Nanobody design against a glutaredoxin-like domain

The target is a glutaredoxin-like domain (DUF836) from Corynebacterium kutscheri. The site spans several strands and their neighboring helices and loops, mixing hydrophobic and charged side chains.

Target sequence: MQHIVELMVRETCGSCKRIAEQIRPVIKQYNAIFIIRDVDLDPALSSEFGDRVPVIVVDGEEFACWEVDNNELAQALL

Starting nanobody: QVQLQESGGGLVQAGGSLRLSCAASGNTDRILYYGWYRQAPGKERELVAGIETFGVTNYADSVKGRFTISRDNAKNTVYLQMNSLKPEDTAVYYCAVITRSSSYGLAQFDYWGQGTQVTVSS

Structure prediction before any mutation:
Amino acid sequence: MQHIVELMVRETCGSCKRIAEQIRPVIKQYNAIFIIRDVDLDPALSSEFGDRVPVIVVDGEEFACWEVDNNELAQALL
Amino acid sequence: QVQLQESGGGLVQAGGSLRLSCAASGNTDRILYYGWYRQAPGKERELVAGIETFGVTNYADSVKGRFTISRDNAKNTVYLQMNSLKPEDTAVYYCAVITRSSSYGLAQFDYWGQGTQVTVSS
Repeated sequence: MQHIVELMVRETCGSCKRIAEQIRPVIKQYNAIFIIRDVDLDPALSSEFGDRVPVIVVDGEEFACWEVDNNELAQALL
Repeated sequence: QVQLQESGGGLVQAGGSLRLSCAASGNTDRILYYGWYRQAPGKERELVAGIETFGVTNYADSVKGRFTISRDNAKNTVYLQMNSLKPEDTAVYYCAVITRSSSYGLAQFDYWGQGTQVTVSS
């Protein structure tokens, strides 16, 4: 099954780049689709996630926000 | 609306190479991810390779090391370089994209090209 990982970010978010780089190797290892979403380009995303970026969404369900455990993410991508 | 046009398919001998192109037009600033799919007769469509907006790629195990996806942002075009082709690579190859939408957490392939035939003879 091809998993889709979305990372909700905004330009003013200092930790968002760190989280993106942290999870990128796991996403690549499991051949998942990785999409970075700028919440400020979509009013619905800004309303839902804007105060909580970075948010990791796996297959349409929120997985984590602010911090993420790469081992737990890897298990979700099996 | 996004429109996708594939090109570069054809007939090639086993061991040969082809380069597929997918040119995007329309609201291309909405594109988050390009994927190349293929479908052989009687089989389900499978994701072969993909590339997201920051250049990160993924590949199916069956093509890893032989196929390379790349993107030319200035032309809104993605390429699939296919080397060391095998008869098993024979299929119709489709370009598809995931675009921004107002629905959160529901990323899916929104637009598809018409496909380009790749035939690898032994």

All structures and binding outcomes here are computed, and none has been confirmed by measurement. Numbering runs sequentially along each chain and follows no antibody scheme. Each candidate changes the binder only, and is built from and compared with the best design so far.

What does Arg100Lys do, given that this CDR3 arginine only grazes target Arg37 and Leu41?

Result: The candidate ranks about the same and is not kept. Lys100 makes a backbone hydrogen bond with target Arg37, with no evident benefit.

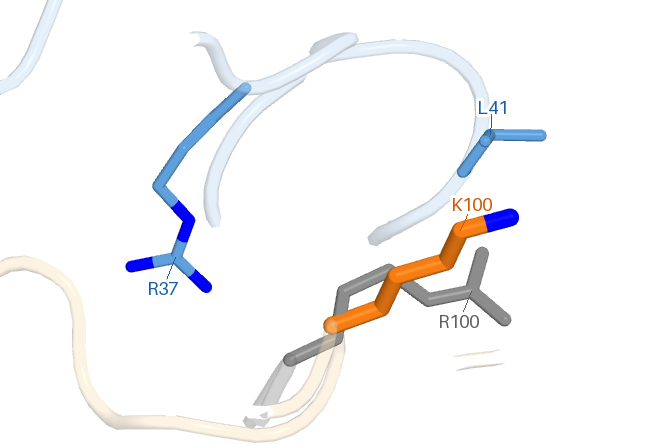
Arg100Lys, with the old side chain in gray, the new one in orange, and target Arg37 and Leu41 in blue. The close-ups each come from a single predicted structure, whose polar contacts are dashed; the text counts only contacts that most of the models share.

How does Glu52Ser fare in CDR2, where the glutamate brushes target Phe34?

Result: The change is predicted to strengthen binding and is carried forward. Ser52 also just brushes Phe34, but binder Asn58 gains hydrogen bonds to target Asn31 and the backbone of target Ala32. A smaller, uncharged residue may let CDR2 settle against the target.

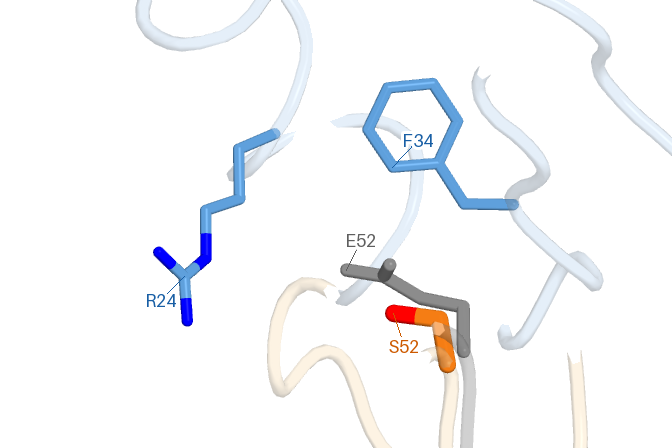
Glu52Ser beside target Arg24 and Phe34.

What follows from Arg100Asn with Gly105Thr, when the arginine skims target Arg37 and Leu41, and the glycine skims target Glu6 and Gly60?

Result: The pair is computed to be strongly favorable, and both changes stay. Asn100 lightly touches target Arg37, Asp38, Leu41 and Leu45, while Thr105 just reaches Arg37. Backbone hydrogen bonds now join binder Thr99 to target Arg37 and binder Ala107 to target Glu6. Ala107 also rests against target Asp59, although binder Tyr104 leaves target Phe49. The gain probably reflects a better seated CDR3, and neither change can be credited alone.

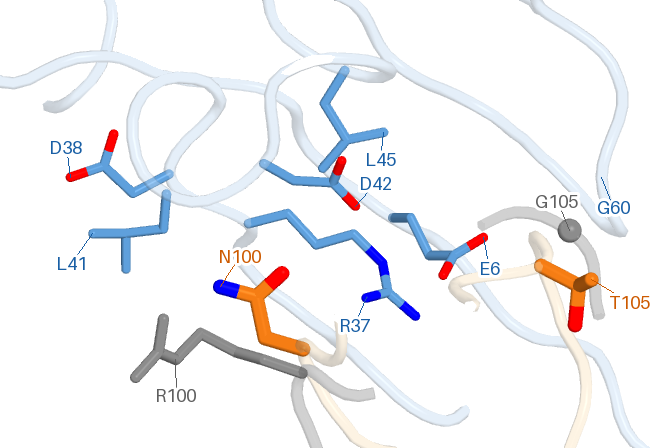
Arg100Asn and Gly105Thr among target Glu6, Arg37, Asp38, Leu41, Leu45 and Gly60.

What if Leu32Gln and Ile98Phe replace two residues that sit against target Ile35, the leucine also meeting target Arg37?

Result: This candidate ranks far lower. Its placement on the target is too uncertain to describe contacts. Added polarity, added bulk or both could disturb the hydrophobic fit around Ile35.

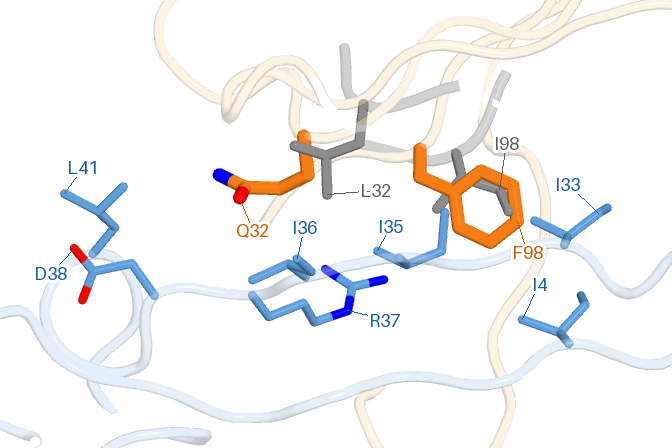
Leu32Gln and Ile98Phe with target Ile33, Ile35 and Arg37.

How do Tyr33Gln and Thr105Ile compare with a tyrosine that covers target Ile33 and Ile35 and a threonine that grazes target Arg37?

Result: Together they are predicted to weaken binding greatly, and no reliable binding geometry emerges. Losing the ring over two isoleucines is a plausible cause, though Thr105Ile may contribute.

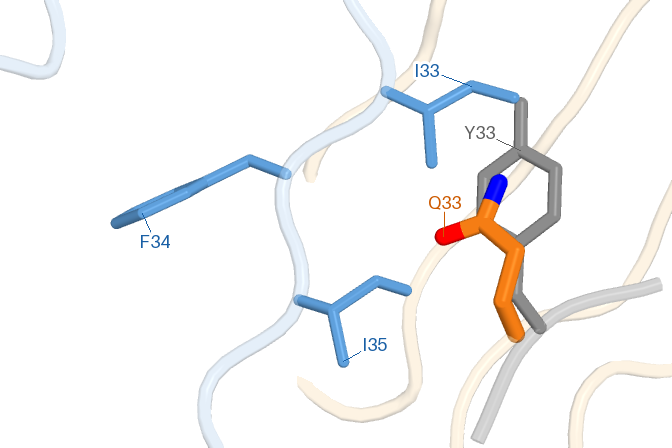
Binder Tyr33Gln with target Ile33, Phe34 and Ile35.

What comes of Tyr104Leu with Phe109Tyr, where the old rings lie against target Leu45 and Ile33, respectively?

Result: The combination is computed to be highly unfavorable. The complex cannot be modelled with confidence, so contacts do not explain why these modest substitutions cost so much.

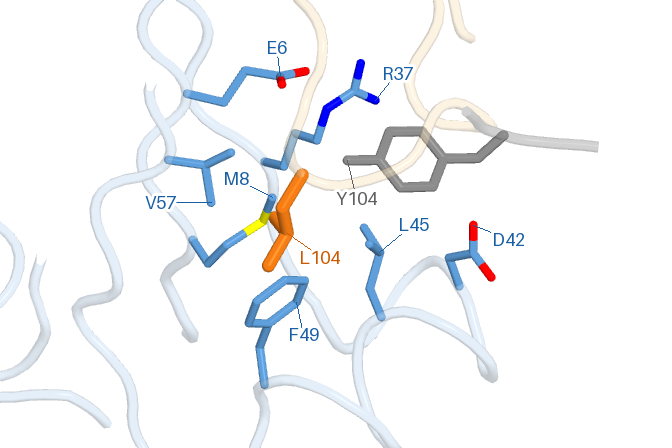
Tyr104Leu, laid onto the earlier design's pose, with target Arg37, Asp42, Leu45 and Phe49.

What does Phe109Pro do alone, replacing the ring that meets target Ile33?

Result: The design ranks far lower. Pro109 has no lasting contact and the binder shifts, parting its Leu47 from target Gln2 and breaking its Asn58 hydrogen bonds to target Asn31. Proline removes the ring and restricts the backbone, and either effect might unseat the binder.

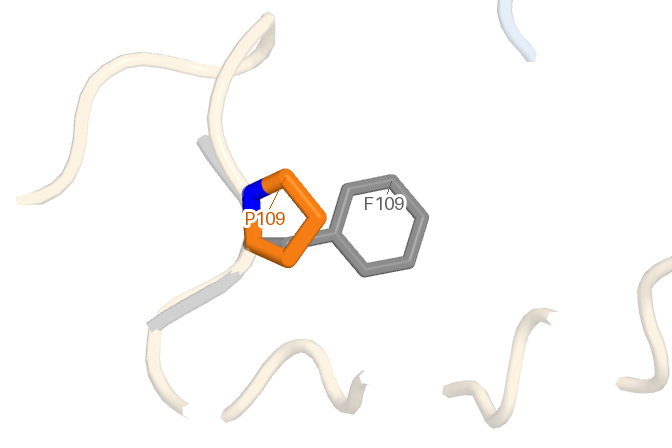
Phe109Pro, with the old binder laid onto the new pose and no target residue close enough to draw.

How does Leu32His fare in CDR1, where the leucine contacts target Ile35 and Arg37?

Result: It is predicted to weaken binding. His32 keeps the contact with Ile35 but loses Arg37, suggesting that leucine's flexible hydrocarbon fits between them better than a flat, polar ring.

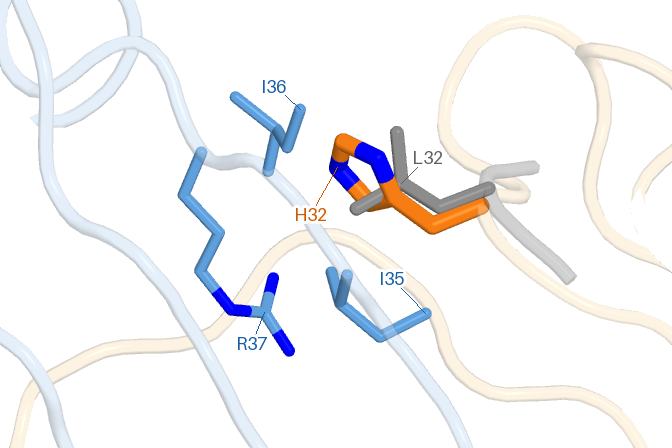
Leu32His beside target Ile35, Ile36 and Arg37.

What happens with Tyr104Asp and Gln108Ile, when the tyrosine leans on target Leu45 and the glutamine just reaches target Ile4?

Result: The pair is computed to be strongly unfavorable. Neither new residue holds a steady contact. Binder Asn100 gains a hydrogen bond to target Arg37, and binder Ala107 trades packing against target Asp59 for Glu6. Aspartate may be unwelcome near target Asp42, but its effect is not isolated.

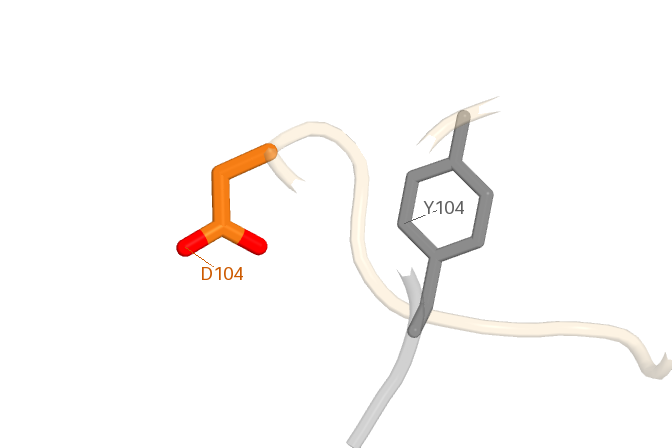
Tyr104Asp, with the old binder laid onto the new pose and no target residue within drawing range.

What if Tyr33Ile alone replaces the binder's ring over target Ile33 and Ile35?

Result: The change is predicted to weaken binding sharply, leaving no dependable model of the complex. Hydrophobicity alone seems insufficient here, and the tyrosine's reach and broad face may matter.

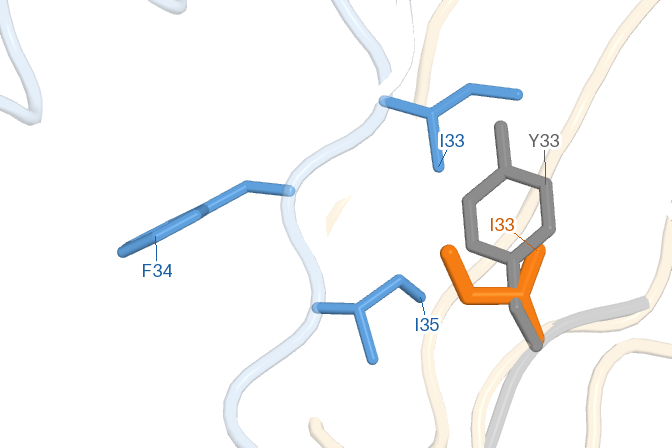
Binder Tyr33Ile, laid onto the earlier design's pose, with target Ile33, Phe34 and Ile35.

What is the effect of Ser101Tyr, at a serine in slight contact with target Asp42?

Result: The candidate ranks much lower. Tyr101 finds no steady partner, and binder Thr99 loses its backbone hydrogen bond to target Arg37. Binder Ala107 leaves target Ile4 and Asp59 to pack against Glu6. The bulky ring probably disturbs how CDR3 lies.

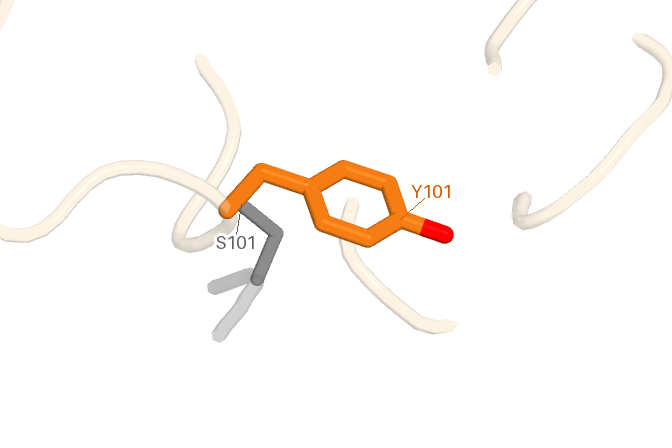
Ser101Tyr, with no target residue near enough to show.

How do Val56Asp and Tyr104Gly fare, when the valine now has no steady contact and the tyrosine rests on target Leu45?

Result: They are computed to be favorable, and both are carried forward. Asp56 forms a salt bridge with target Arg24, and Gly104 makes a backbone hydrogen bond with target Asp42. Charge pairing and glycine's freedom to bring the backbone close could each help, though their shares are unknown.

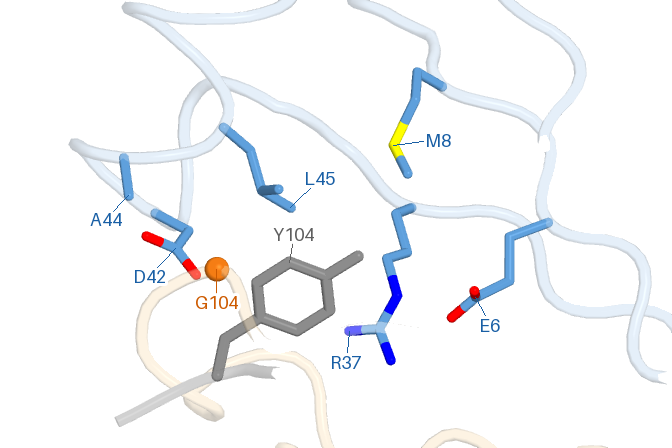
Tyr104Gly with target Arg37, Asp42, Ala44 and Leu45.

What about Tyr33Val with Tyr59Ser, where the first tyrosine covers target Ile33 and Ile35 and the second has a backbone hydrogen bond with target Asn31?

Result: This design ranks far lower. Both new residues keep those contacts, but binder Asn58 loses its hydrogen bonds to target Asn31 and its packing against target Ile33. Valine may be too short to support the same fit, in line with the other replacements of Tyr33, although Tyr59Ser could also disturb its neighbor.

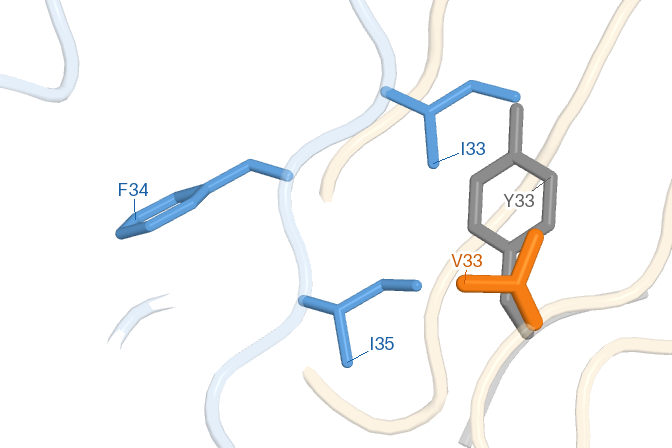
Binder Tyr33Val with target Ile33, Phe34 and Ile35.

What do Asp56Val and Asn100Glu do, given that the aspartate pairs with target Arg24 and the asparagine skims target Arg37, Leu41 and Asp42?

Result: They are predicted to weaken binding greatly. Val56 meets target Phe34 in place of the salt bridge, and Glu100 only grazes Leu41. Binder Asn58 loses hydrogen bonds to the target backbone at Asn31 and Ala32, along with packing against target Ile33. New contacts by binder Thr105 and Ala107 apparently cannot compensate. The missing charge pair is a likely factor, and glutamate near target Asp42 may be another.

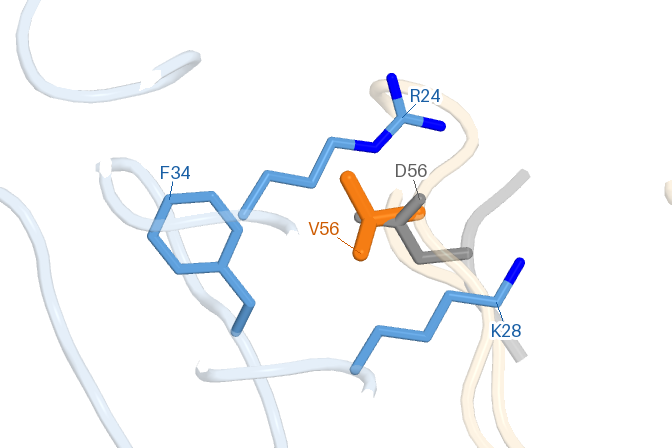
Asp56Val with target Arg24, Lys28 and Phe34.

What follows from Ser102Thr with Leu106Ile, when the serine brushes target Asp42 and the leucine nestles among target Glu6, Met8, Arg37 and Phe49?

Result: The pair is computed to be unfavorable. Thr102 still brushes Asp42, but Ile106 exchanges the leucine's partners for target Gly60. Binder Thr99 loses its backbone bond to target Arg37, though binder Asn100 gains a hydrogen bond there. Isoleucine branches closer to the backbone and may fit this spot poorly, but Ser102Thr could share the cost.

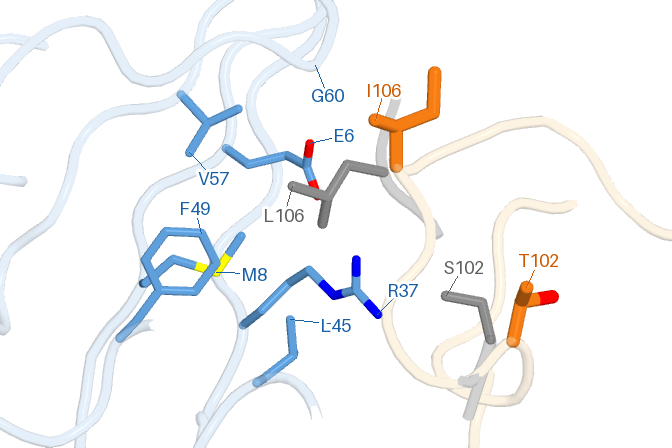
Ser102Thr and Leu106Ile with target Glu6, Met8, Arg37, Phe49 and Gly60.

How do Phe54Met and Asn100Leu compare with a phenylalanine against target Ile36 and an asparagine loosely touching target Arg37, Leu41 and Asp42?

Result: The effect is computed to be roughly neutral, and neither change is kept. Met54 still meets Ile36, and Leu100 packs against Leu41. Around target Asn31 and Ala32, binder Asn58 and Tyr59 lose hydrogen bonds, while Asn58 gains packing and binder Asp61 gains a hydrogen bond. These gains and losses may cancel.

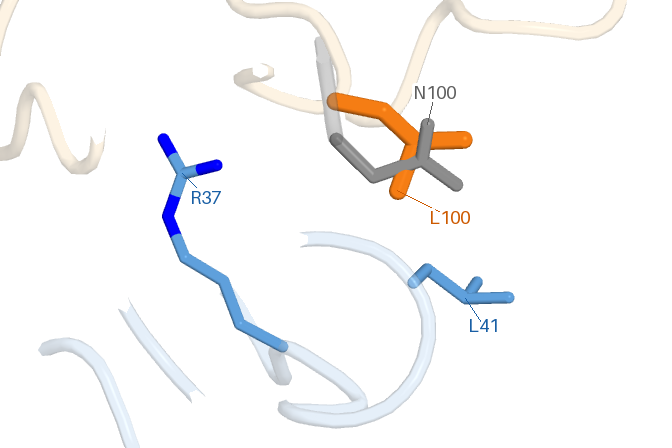
Asn100Leu beside target Arg37 and Leu41.

What if Ala107Phe and Phe109Trp replace an alanine that touches target Ile4 and Asp59, with a backbone bond to target Glu6, and a phenylalanine against target Ile33?

Result: The candidate ranks far lower. Both new residues keep the same partners, so the contacts do not explain the drop. Crowding by the larger side chains is one possibility.

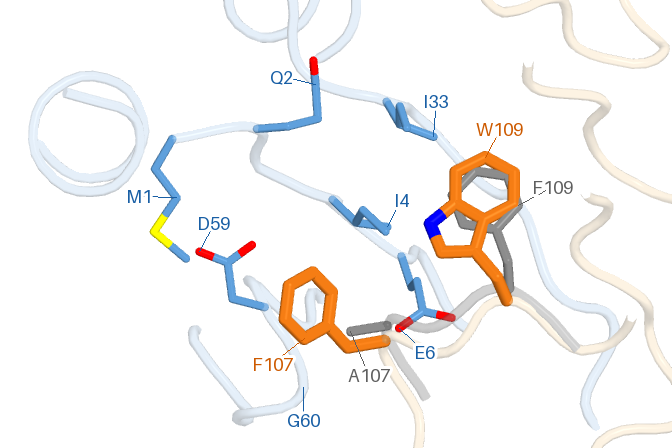
Ala107Phe and Phe109Trp with target Ile4, Glu6, Ile33 and Asp59.

The best design overall carries Glu52Ser, Val56Asp, Arg100Asn, Tyr104Gly and Gly105Thr. It ranks far higher than the starting nanobody, and its interface is predicted with confidence.

Final nanobody: QVQLQESGGGLVQAGGSLRLSCAASGNTDRILYYGWYRQAPGKERELVAGISTFGDTNYADSVKGRFTISRDNAKNTVYLQMNSLKPEDTAVYYCAVITNSSSGTLAQFDYWGQGTQVTVSS

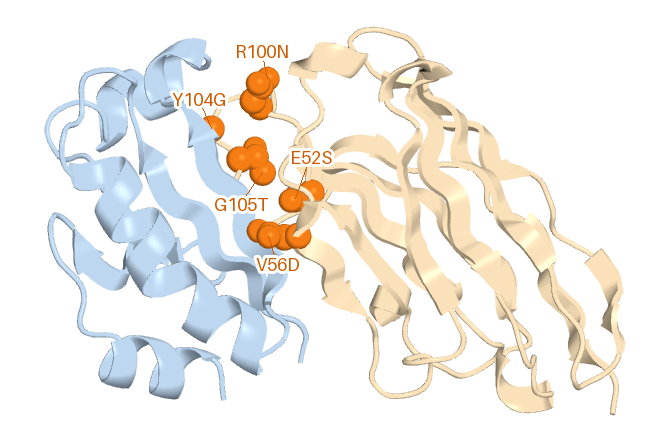
The whole final complex, with the target in pale blue, the binder in pale orange, and side chains that differ from the start as orange spheres.

What does this target want from a binder?

The predictions favor hydrophobic cover for the strand bearing target Ile33, Ile35 and Ile36, supplied by binder Leu32, Tyr33, Leu47, Phe54, Ile98 and Phe109. Single changes support keeping leucine at 32 and the aromatic rings at 33 and 109, while methionine appears tolerable at 54.

Around that core, they favor binder Asp56 opposite target Arg24, and a small Ser52 with Asn58 hydrogen bonded to target Asn31 and Ala32. In CDR3, the preferred arrangement combines Asn100 with Thr105, sets Leu106 against target Met8 and Phe49, and has backbone hydrogen bonds from binder Thr99, Gly104 and Ala107 to target Arg37, Asp42 and Glu6, respectively.

The predictions argue against shrinking binder Tyr33, a polar residue at 32, proline at 109 or a bulky ring at 101. On the less direct evidence of paired changes, they also disfavor removing the acid at 56, placing isoleucine at 106, or enlarging 107 and 109 together.